Engineer: The site on this bulb-type lectin domain-containing protein from Kitasatospora mixes acidic loops with aromatic and other nonpolar side chains. How does a nanobody cover the greasy parts while satisfying the charges?

The target is: MKNRIARTIRATVGVASVALAAALIPAGSASASANSFPYPNCSYDAGGFYFQHNNGVLMPGAAACTDKYELTLQNDGNLVLYNSSGSAIWSSQTWGHTPGSAFMQSDGNFVLYDNNHNALWSTSTWGNSGAWFFFQPDGNLVVYTGGNQFDPSGPIWSTGTYGK

The starting nanobody, numbered sequentially rather than by an antibody scheme, is: QVQLVESGGGLVQAGGSLRLSCAASGRTDSIVLAGWFRQAPGKEREFVAVVSKGGSNIDYAHSVKGRFTISRDNAKNTVYLQMNSLKPEDTAVYYCAVLTLDESGRVKSYWGQGTQVTVSS

Backbone model:
Amino acid sequence: MKNRIARTIRATVGVASVALAAALIPAGSASASANSFPYPNCSYDAGGFYFQHNNGVLMPGAAACTDKYELTLQNDGNLVLYNSSGSAIWSSQTWGHTPGSAFMQSDGNFVLYDNNHNALWSTSTWGNSGAWFFFQPDGNLVVYTGGNQFDPSGPIWSTGTYGK
Amino acid sequence: QVQLVESGGGLVQAGGSLRLSCAASGRTDSIVLAGWFRQAPGKEREFVAVVSKGGSNIDYAHSVKGRFTISRDNAKNTVYLQMNSLKPEDTAVYYCAVLTLDESGRVKSYWGQGTQVTVSS
Repeated sequence: MKNRIARTIRATVGVASVALAAALIPAGSASASANSFPYPNCSYDAGGFYFQHNNGVLMPGAAACTDKYELTLQNDGNLVLYNSSGSAIWSSQTWGHTPGSAFMQSDGNFVLYDNNHNALWSTSTWGNSGAWFFFQPDGNLVVYTGGNQFDPSGPIWSTGTYGK
Repeated sequence: QVQLVESGGGLVQAGGSLRLSCAASGRTDSIVLAGWFRQAPGKEREFVAVVSKGGSNIDYAHSVKGRFTISRDNAKNTVYLQMNSLKPEDTAVYYCAVLTLDESGRVKSYWGQGTQVTVSS
């Protein structure tokens, strides 16, 4: 169940990862939408967004939105999770850099790179091939080693931000 | 507090069609994602199709793409799986599942009891 679900659910983020990023990020618009609710320039999925090796990339200035939350890779290099009140409830604390992208690597590490391919931040979950990163509808960000969006298993990292 | 009831299963000859329905009741306004899974005898439950709230984000297992169509009628709180060009290997119990987000911000999943689909040669 888990391997088929993970592949298929990645296509839910697949407002093609390039097209998704491009559609969300005229750079100014993404910054403006970070404080708005509803999120007018976000890619939207009430079921959340998942990232796995070779599927799903968060591009600079891109925002992904659920009903109550927005995850944004800001042009200042900070990866930020906002709630519906516009409050930042978590960030990678990587402001002051030019971002490149954030994505799940084959080693199971979800990494934010700058535009020179230097790692700015990661979940430090290397050694977990097949792991996937889930921006959940409840506002939690979690790396799982198995399962699917309906029945995730093996959590190995999280922000603990559900319900905030 | 969502209950799911699948229907529309049955016996069908290879090449035929069936339409499965998953009627949701209870706090259906909390449903953010719906999907279909199946389990053949002696095998693990496997993914078939998923659709997001609003119907815009849809995906399928590779084995059913082009033959099956998931759709959603929000007014009836019902998720459908149209299954065309059925093959004997599609024989399984089909389960509906939903993911909910409640007002306190908690995510839960709910599963139906399943409906049998049998495809004869």

Analyst: Every structure and binding effect here is a computed estimate that only experiments could confirm. Each step is compared with the reference, the best design so far.

Engineer: Would Gly35Ile with Asn57Tyr leave the binder binding any differently?

Analyst: Yes, far more weakly, the prediction says, with no reliable placement. The binder's CDR2 Asn57 hydrogen-bonds to target Asp45 and the Tyr44 backbone, while CDR1 Gly35 grazes target Phe150. Lost bonds or added bulk could be responsible.

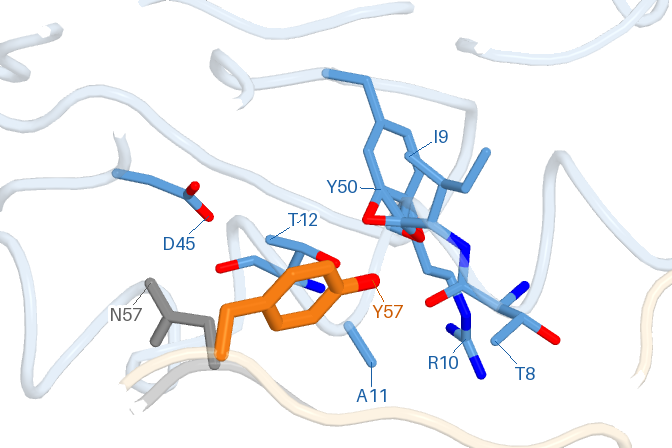
Asn57Tyr overlaid on the earlier pose near target Asp45 and Tyr50, with the old side chain gray, the new orange and target residues blue. In every panel, a dashed line is a polar contact in that particular model; the discussion ignores those that don't recur across predictions.

Engineer: How do Val32Thr and Gly35Thr affect recognition?

Analyst: Predicted recognition suffers badly, leaving the pose uncertain. CDR1 Val32 lies against target Ala46, Gly47 and Pro137, where a hydroxyl may be unwelcome. Position 35 also grows again, so it may simply lack room.

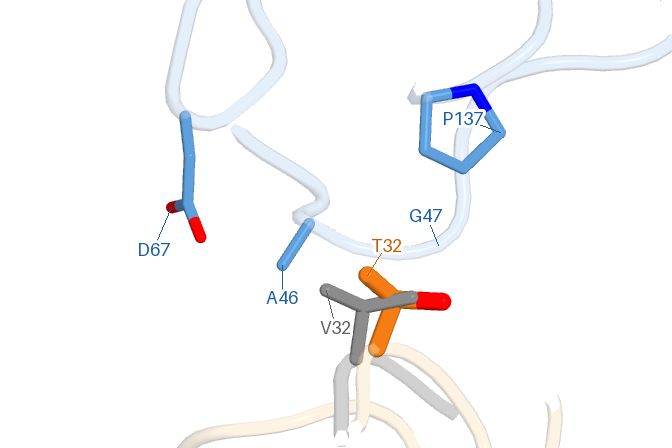
Val32Thr overlaid on the earlier pose near target Ala46, Gly47 and Pro137.

Engineer: Choose a label for Asp59Val with Ser109Met: beneficial, detrimental or neutral.

Analyst: Strongly detrimental in the model, which cannot settle on a pose. CDR2 Asp59 only brushes target Arg7 and Thr8, but CDR3 Ser109 touches target Phe150 and hydrogen-bonds to its backbone. Methionine has no hydroxyl, a plausible cost.

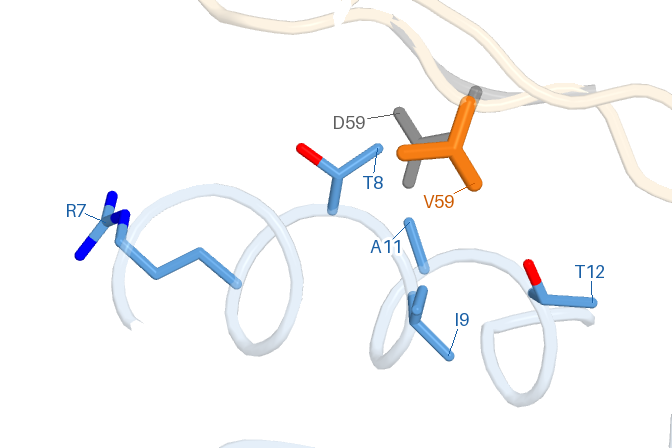
Asp59Val overlaid on the earlier pose near target Arg7 and Thr8.

Engineer: Do Ala34Tyr and Leu101Lys damage the interface?

Analyst: Yes, predicted binding suffers severely, with no dependable pose. CDR3 Leu101 rests on target Lys68, Pro137 and Asp138, so lysine would meet both like and opposite charges. Tyrosine might also crowd CDR1, where Ala34 skims target Phe150.

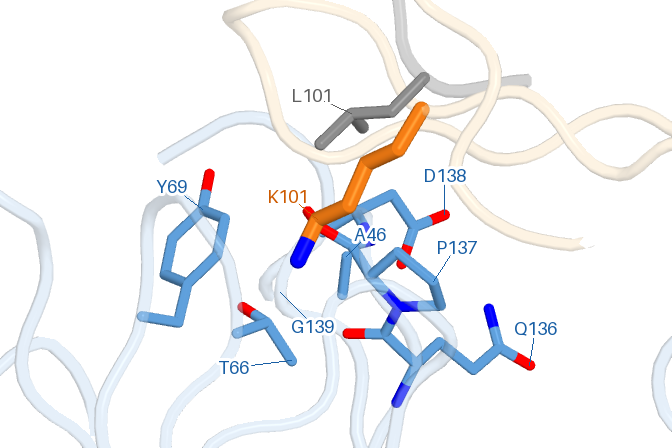
Leu101Lys overlaid on the earlier pose near target Pro137 and Asp138.

Engineer: Would Asp59Gly with Leu101Ile change binding?

Analyst: Yes, it is predicted to be far weaker, again without a trustworthy pose. Isoleucine's earlier branching might fit poorly against target Pro137, or glycine might loosen CDR2. The contacts do not settle it.

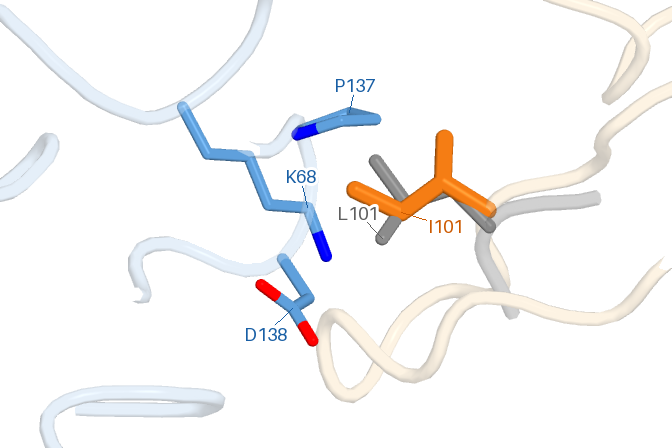
Leu101Ile with target Lys68, Pro137 and Asp138.

Engineer: What do Ser52Asp and Gly105Leu do to recognition?

Analyst: Predicted recognition improves greatly, and this becomes the reference. In CDR3, Gly105 hardly reaches target Lys68 and Asp138, whereas leucine settles against Lys68 and Gly163. That added packing may outweigh placing CDR2 Asp52 beside the like charge of target Asp45. The pose shifts, costing binder Asn57 its Asp45 bond and binder Leu33 its contact with target Gln149.

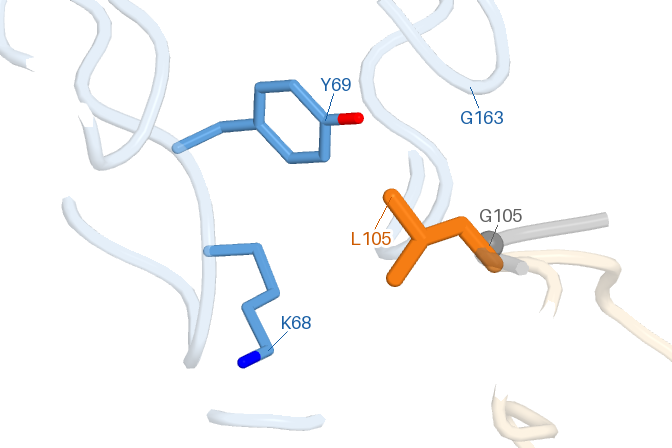
Gly105Leu with target Lys68, Tyr69 and Gly163.

Engineer: Which label fits Asn57Gln with Leu105Gly?

Analyst: Detrimental, by prediction. The longer Gln57 still touches target Asp45 but loses the Tyr44 backbone bond, and Gly105 gives up the packing against target Lys68 and Gly163. Either loss could matter.

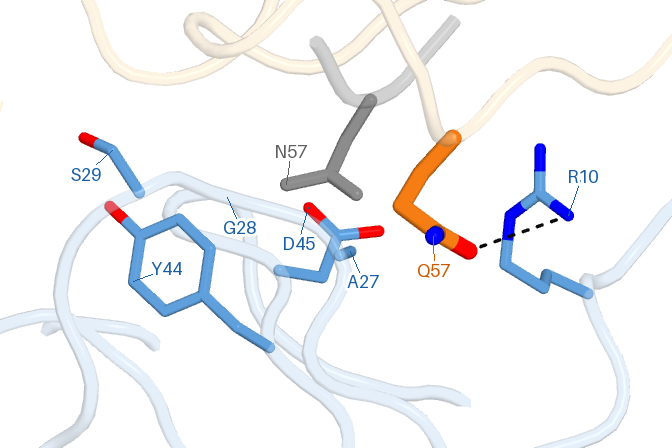
Asn57Gln with target Tyr44 and Asp45.

Engineer: Do Lys53Arg and Val107Leu harm the interface?

Analyst: No, they are expected to benefit binding, and both enter the reference. CDR2 Arg53 keeps lysine's contact with target Ala46 and salt bridge to Asp67, adding a hydrogen bond to Tyr44. CDR3 Leu107 keeps target Pro137 and Asp138 and also reaches Gln136. Both extend existing contacts, so neither earns sole credit.

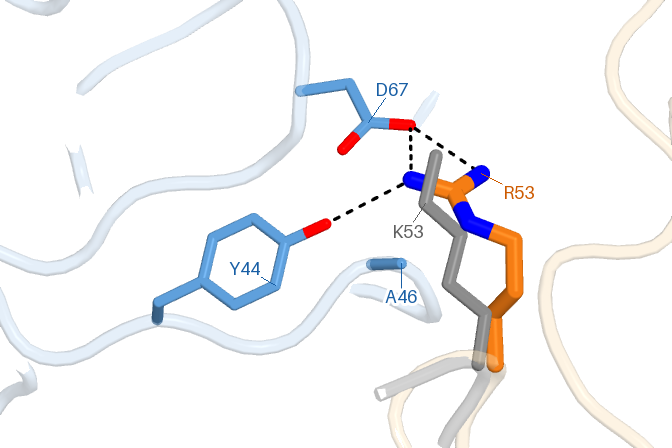
Lys53Arg with target Tyr44, Ala46 and Asp67.

Engineer: Would the binder hold any differently with Ala97Leu and Leu99Phe?

Analyst: Yes, far more weakly in the model, with no credible placement. Both CDR3 residues already sit against target Phe150, so enlarging them together probably overfills that space.

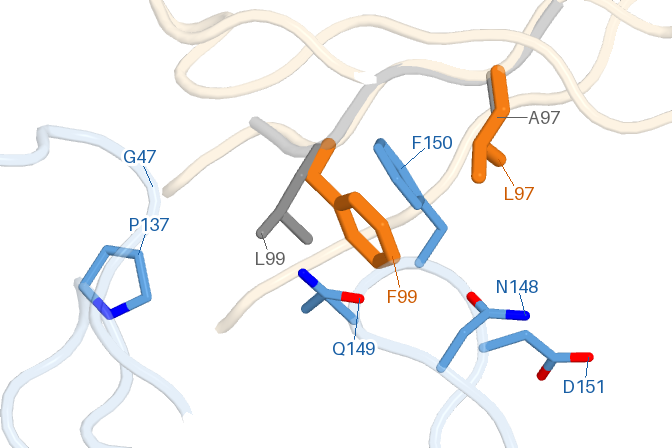
Ala97Leu and Leu99Phe overlaid on the earlier pose around target Phe150.

Engineer: How does recognition respond to Asp52Ala with Val98Met?

Analyst: It looks essentially the same in the prediction, so the reference stays. Ala52 removes the like charge near target Asp45, and binder Asn57 regains its bond there. However, packing against Asp45 thins, and framework Phe47 loses target Asn3, perhaps offsetting that. CDR3 position 98 only grazes target Phe150 either way.

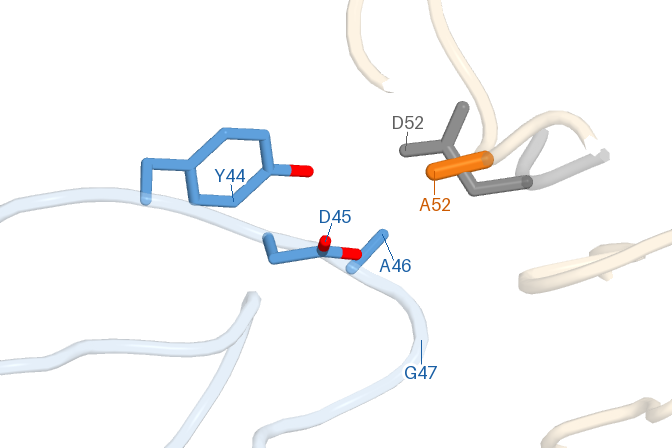
Asp52Ala with target Tyr44, Asp45 and Ala46.

Engineer: How would you label Leu33Ile with Arg53Trp?

Analyst: Heavily detrimental, as computed, with the pose unresolved. Tryptophan cannot replace Arg53's salt bridge to target Asp67, and isoleucine reshapes a CDR1 side chain lying against target Gly47 and Phe150.

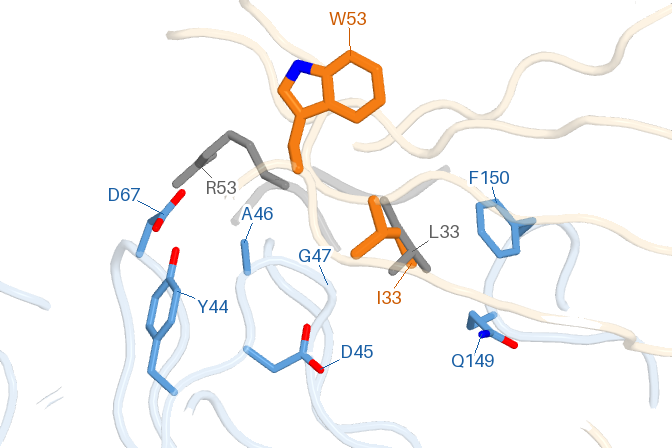
Leu33Ile and Arg53Trp near target Asp67, Gly47 and Phe150.

Engineer: Is the interface damaged by Asp59Glu with Leu107Ile?

Analyst: No, predicted binding holds, though neither swap is kept. Ile107 touches the same target Gln136, Pro137 and Asp138 as leucine. Glu59 trades contact and a backbone bond with target Ile5 for contacts with Ala6 and Arg7, while binder Phe47 loses target Asn3.

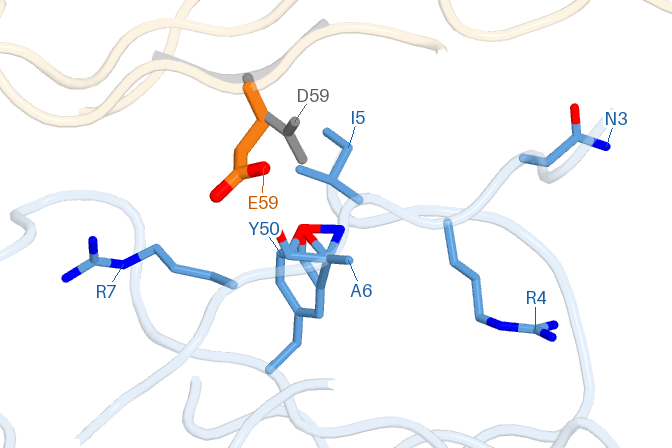
Asp59Glu with target Ile5, Ala6 and Arg7.

Engineer: Would Leu33Met with Leu99His alter binding?

Analyst: Yes, it is expected to weaken sharply, and no pose is convincing. Both leucines flank target Phe150. Polar histidine or flexible methionine may cover that ring less well.

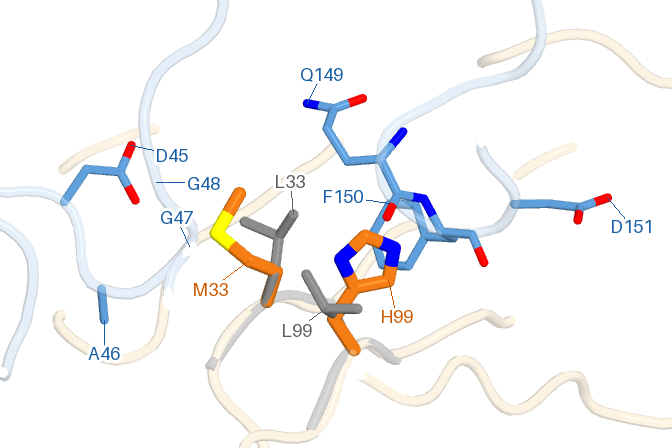
Leu33Met and Leu99His overlaid on the earlier pose near target Gly47 and Phe150.

Engineer: What happens to recognition with Leu33Gln and Asp52Ser?

Analyst: Modelled recognition is about the same, so the reference stands. Gln33 keeps contact with target Gly47 and Phe150 and hydrogen-bonds to Gln149. Ser52 replaces a like-charge encounter with a hydrogen bond to target Asp45. The contacts don't explain why this brings no gain.

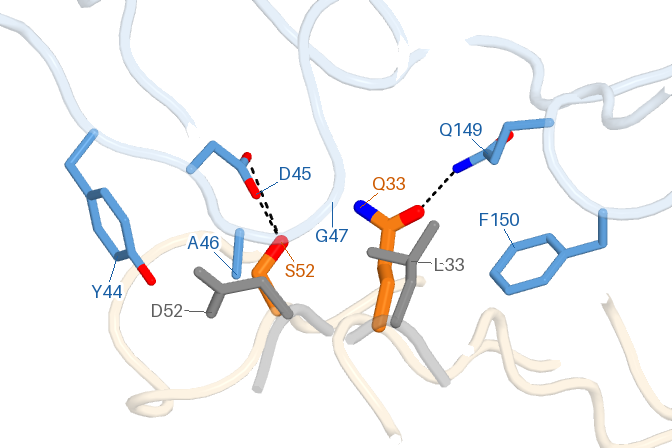
Leu33Gln and Asp52Ser with target Asp45, Gln149 and Phe150.

Engineer: And your label for Ala34Ser with Asp52Ser?

Analyst: Beneficial, by prediction, and both join the reference. Ser52 only brushes target Asp45, and Ser34, like alanine, skims target Phe150. The pose shifts, restoring binder Asn57's bond to Asp45 while binder Phe47 loses target Asn3. Charge relief may help, but cannot be the whole explanation, since earlier pairs removing Asp52 were neutral.

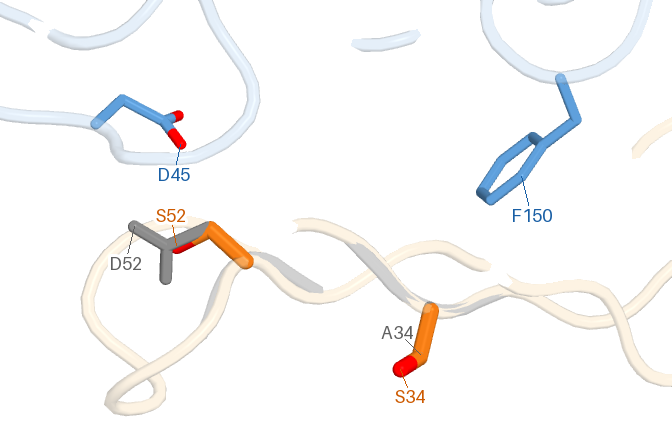
Ala34Ser and Asp52Ser near target Asp45 and Phe150, with the old binder overlaid on the new pose.

Engineer: Which design comes out best?

Analyst: That one, predicted to bind far better than the start, with a confidently modelled interface. It carries Ala34Ser, Lys53Arg, Gly105Leu and Val107Leu, with position 52 back to serine.

Its sequence is: QVQLVESGGGLVQAGGSLRLSCAASGRTDSIVLSGWFRQAPGKEREFVAVVSRGGSNIDYAHSVKGRFTISRDNAKNTVYLQMNSLKPEDTAVYYCAVLTLDESLRLKSYWGQGTQVTVSS

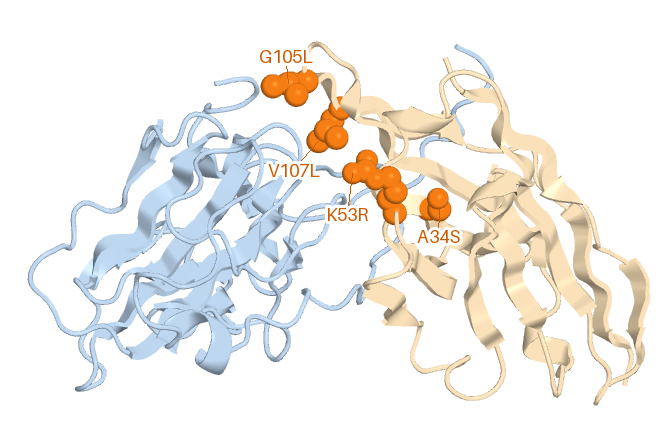
The final complex, with the target pale blue, the binder pale orange and side chains differing from the start as orange spheres.

Engineer: So what does this target want from a binder?

Analyst: The predictions favor a snug, largely nonpolar enclosure for target Phe150, built from binder Leu33, Phe37, Val50, Ala97, Leu99 and Trp111, with Ser109 bonding to its backbone. They favor aliphatic CDR3 side chains: Leu101 and leucine or isoleucine at 107 against target Pro137 and Asp138, and Leu105 by Gly163. The acidic loops suit polar partners, namely binder Arg53 for target Asp67 and Tyr44, Asn57 for Tyr44 and Asp45, and a small neutral residue at 52.

They disfavor extra bulk around target Phe150, loss of the positive charge at binder position 53, and replacing Gly35 or Leu101. Because every swap came paired, those warnings about individual positions remain inferences.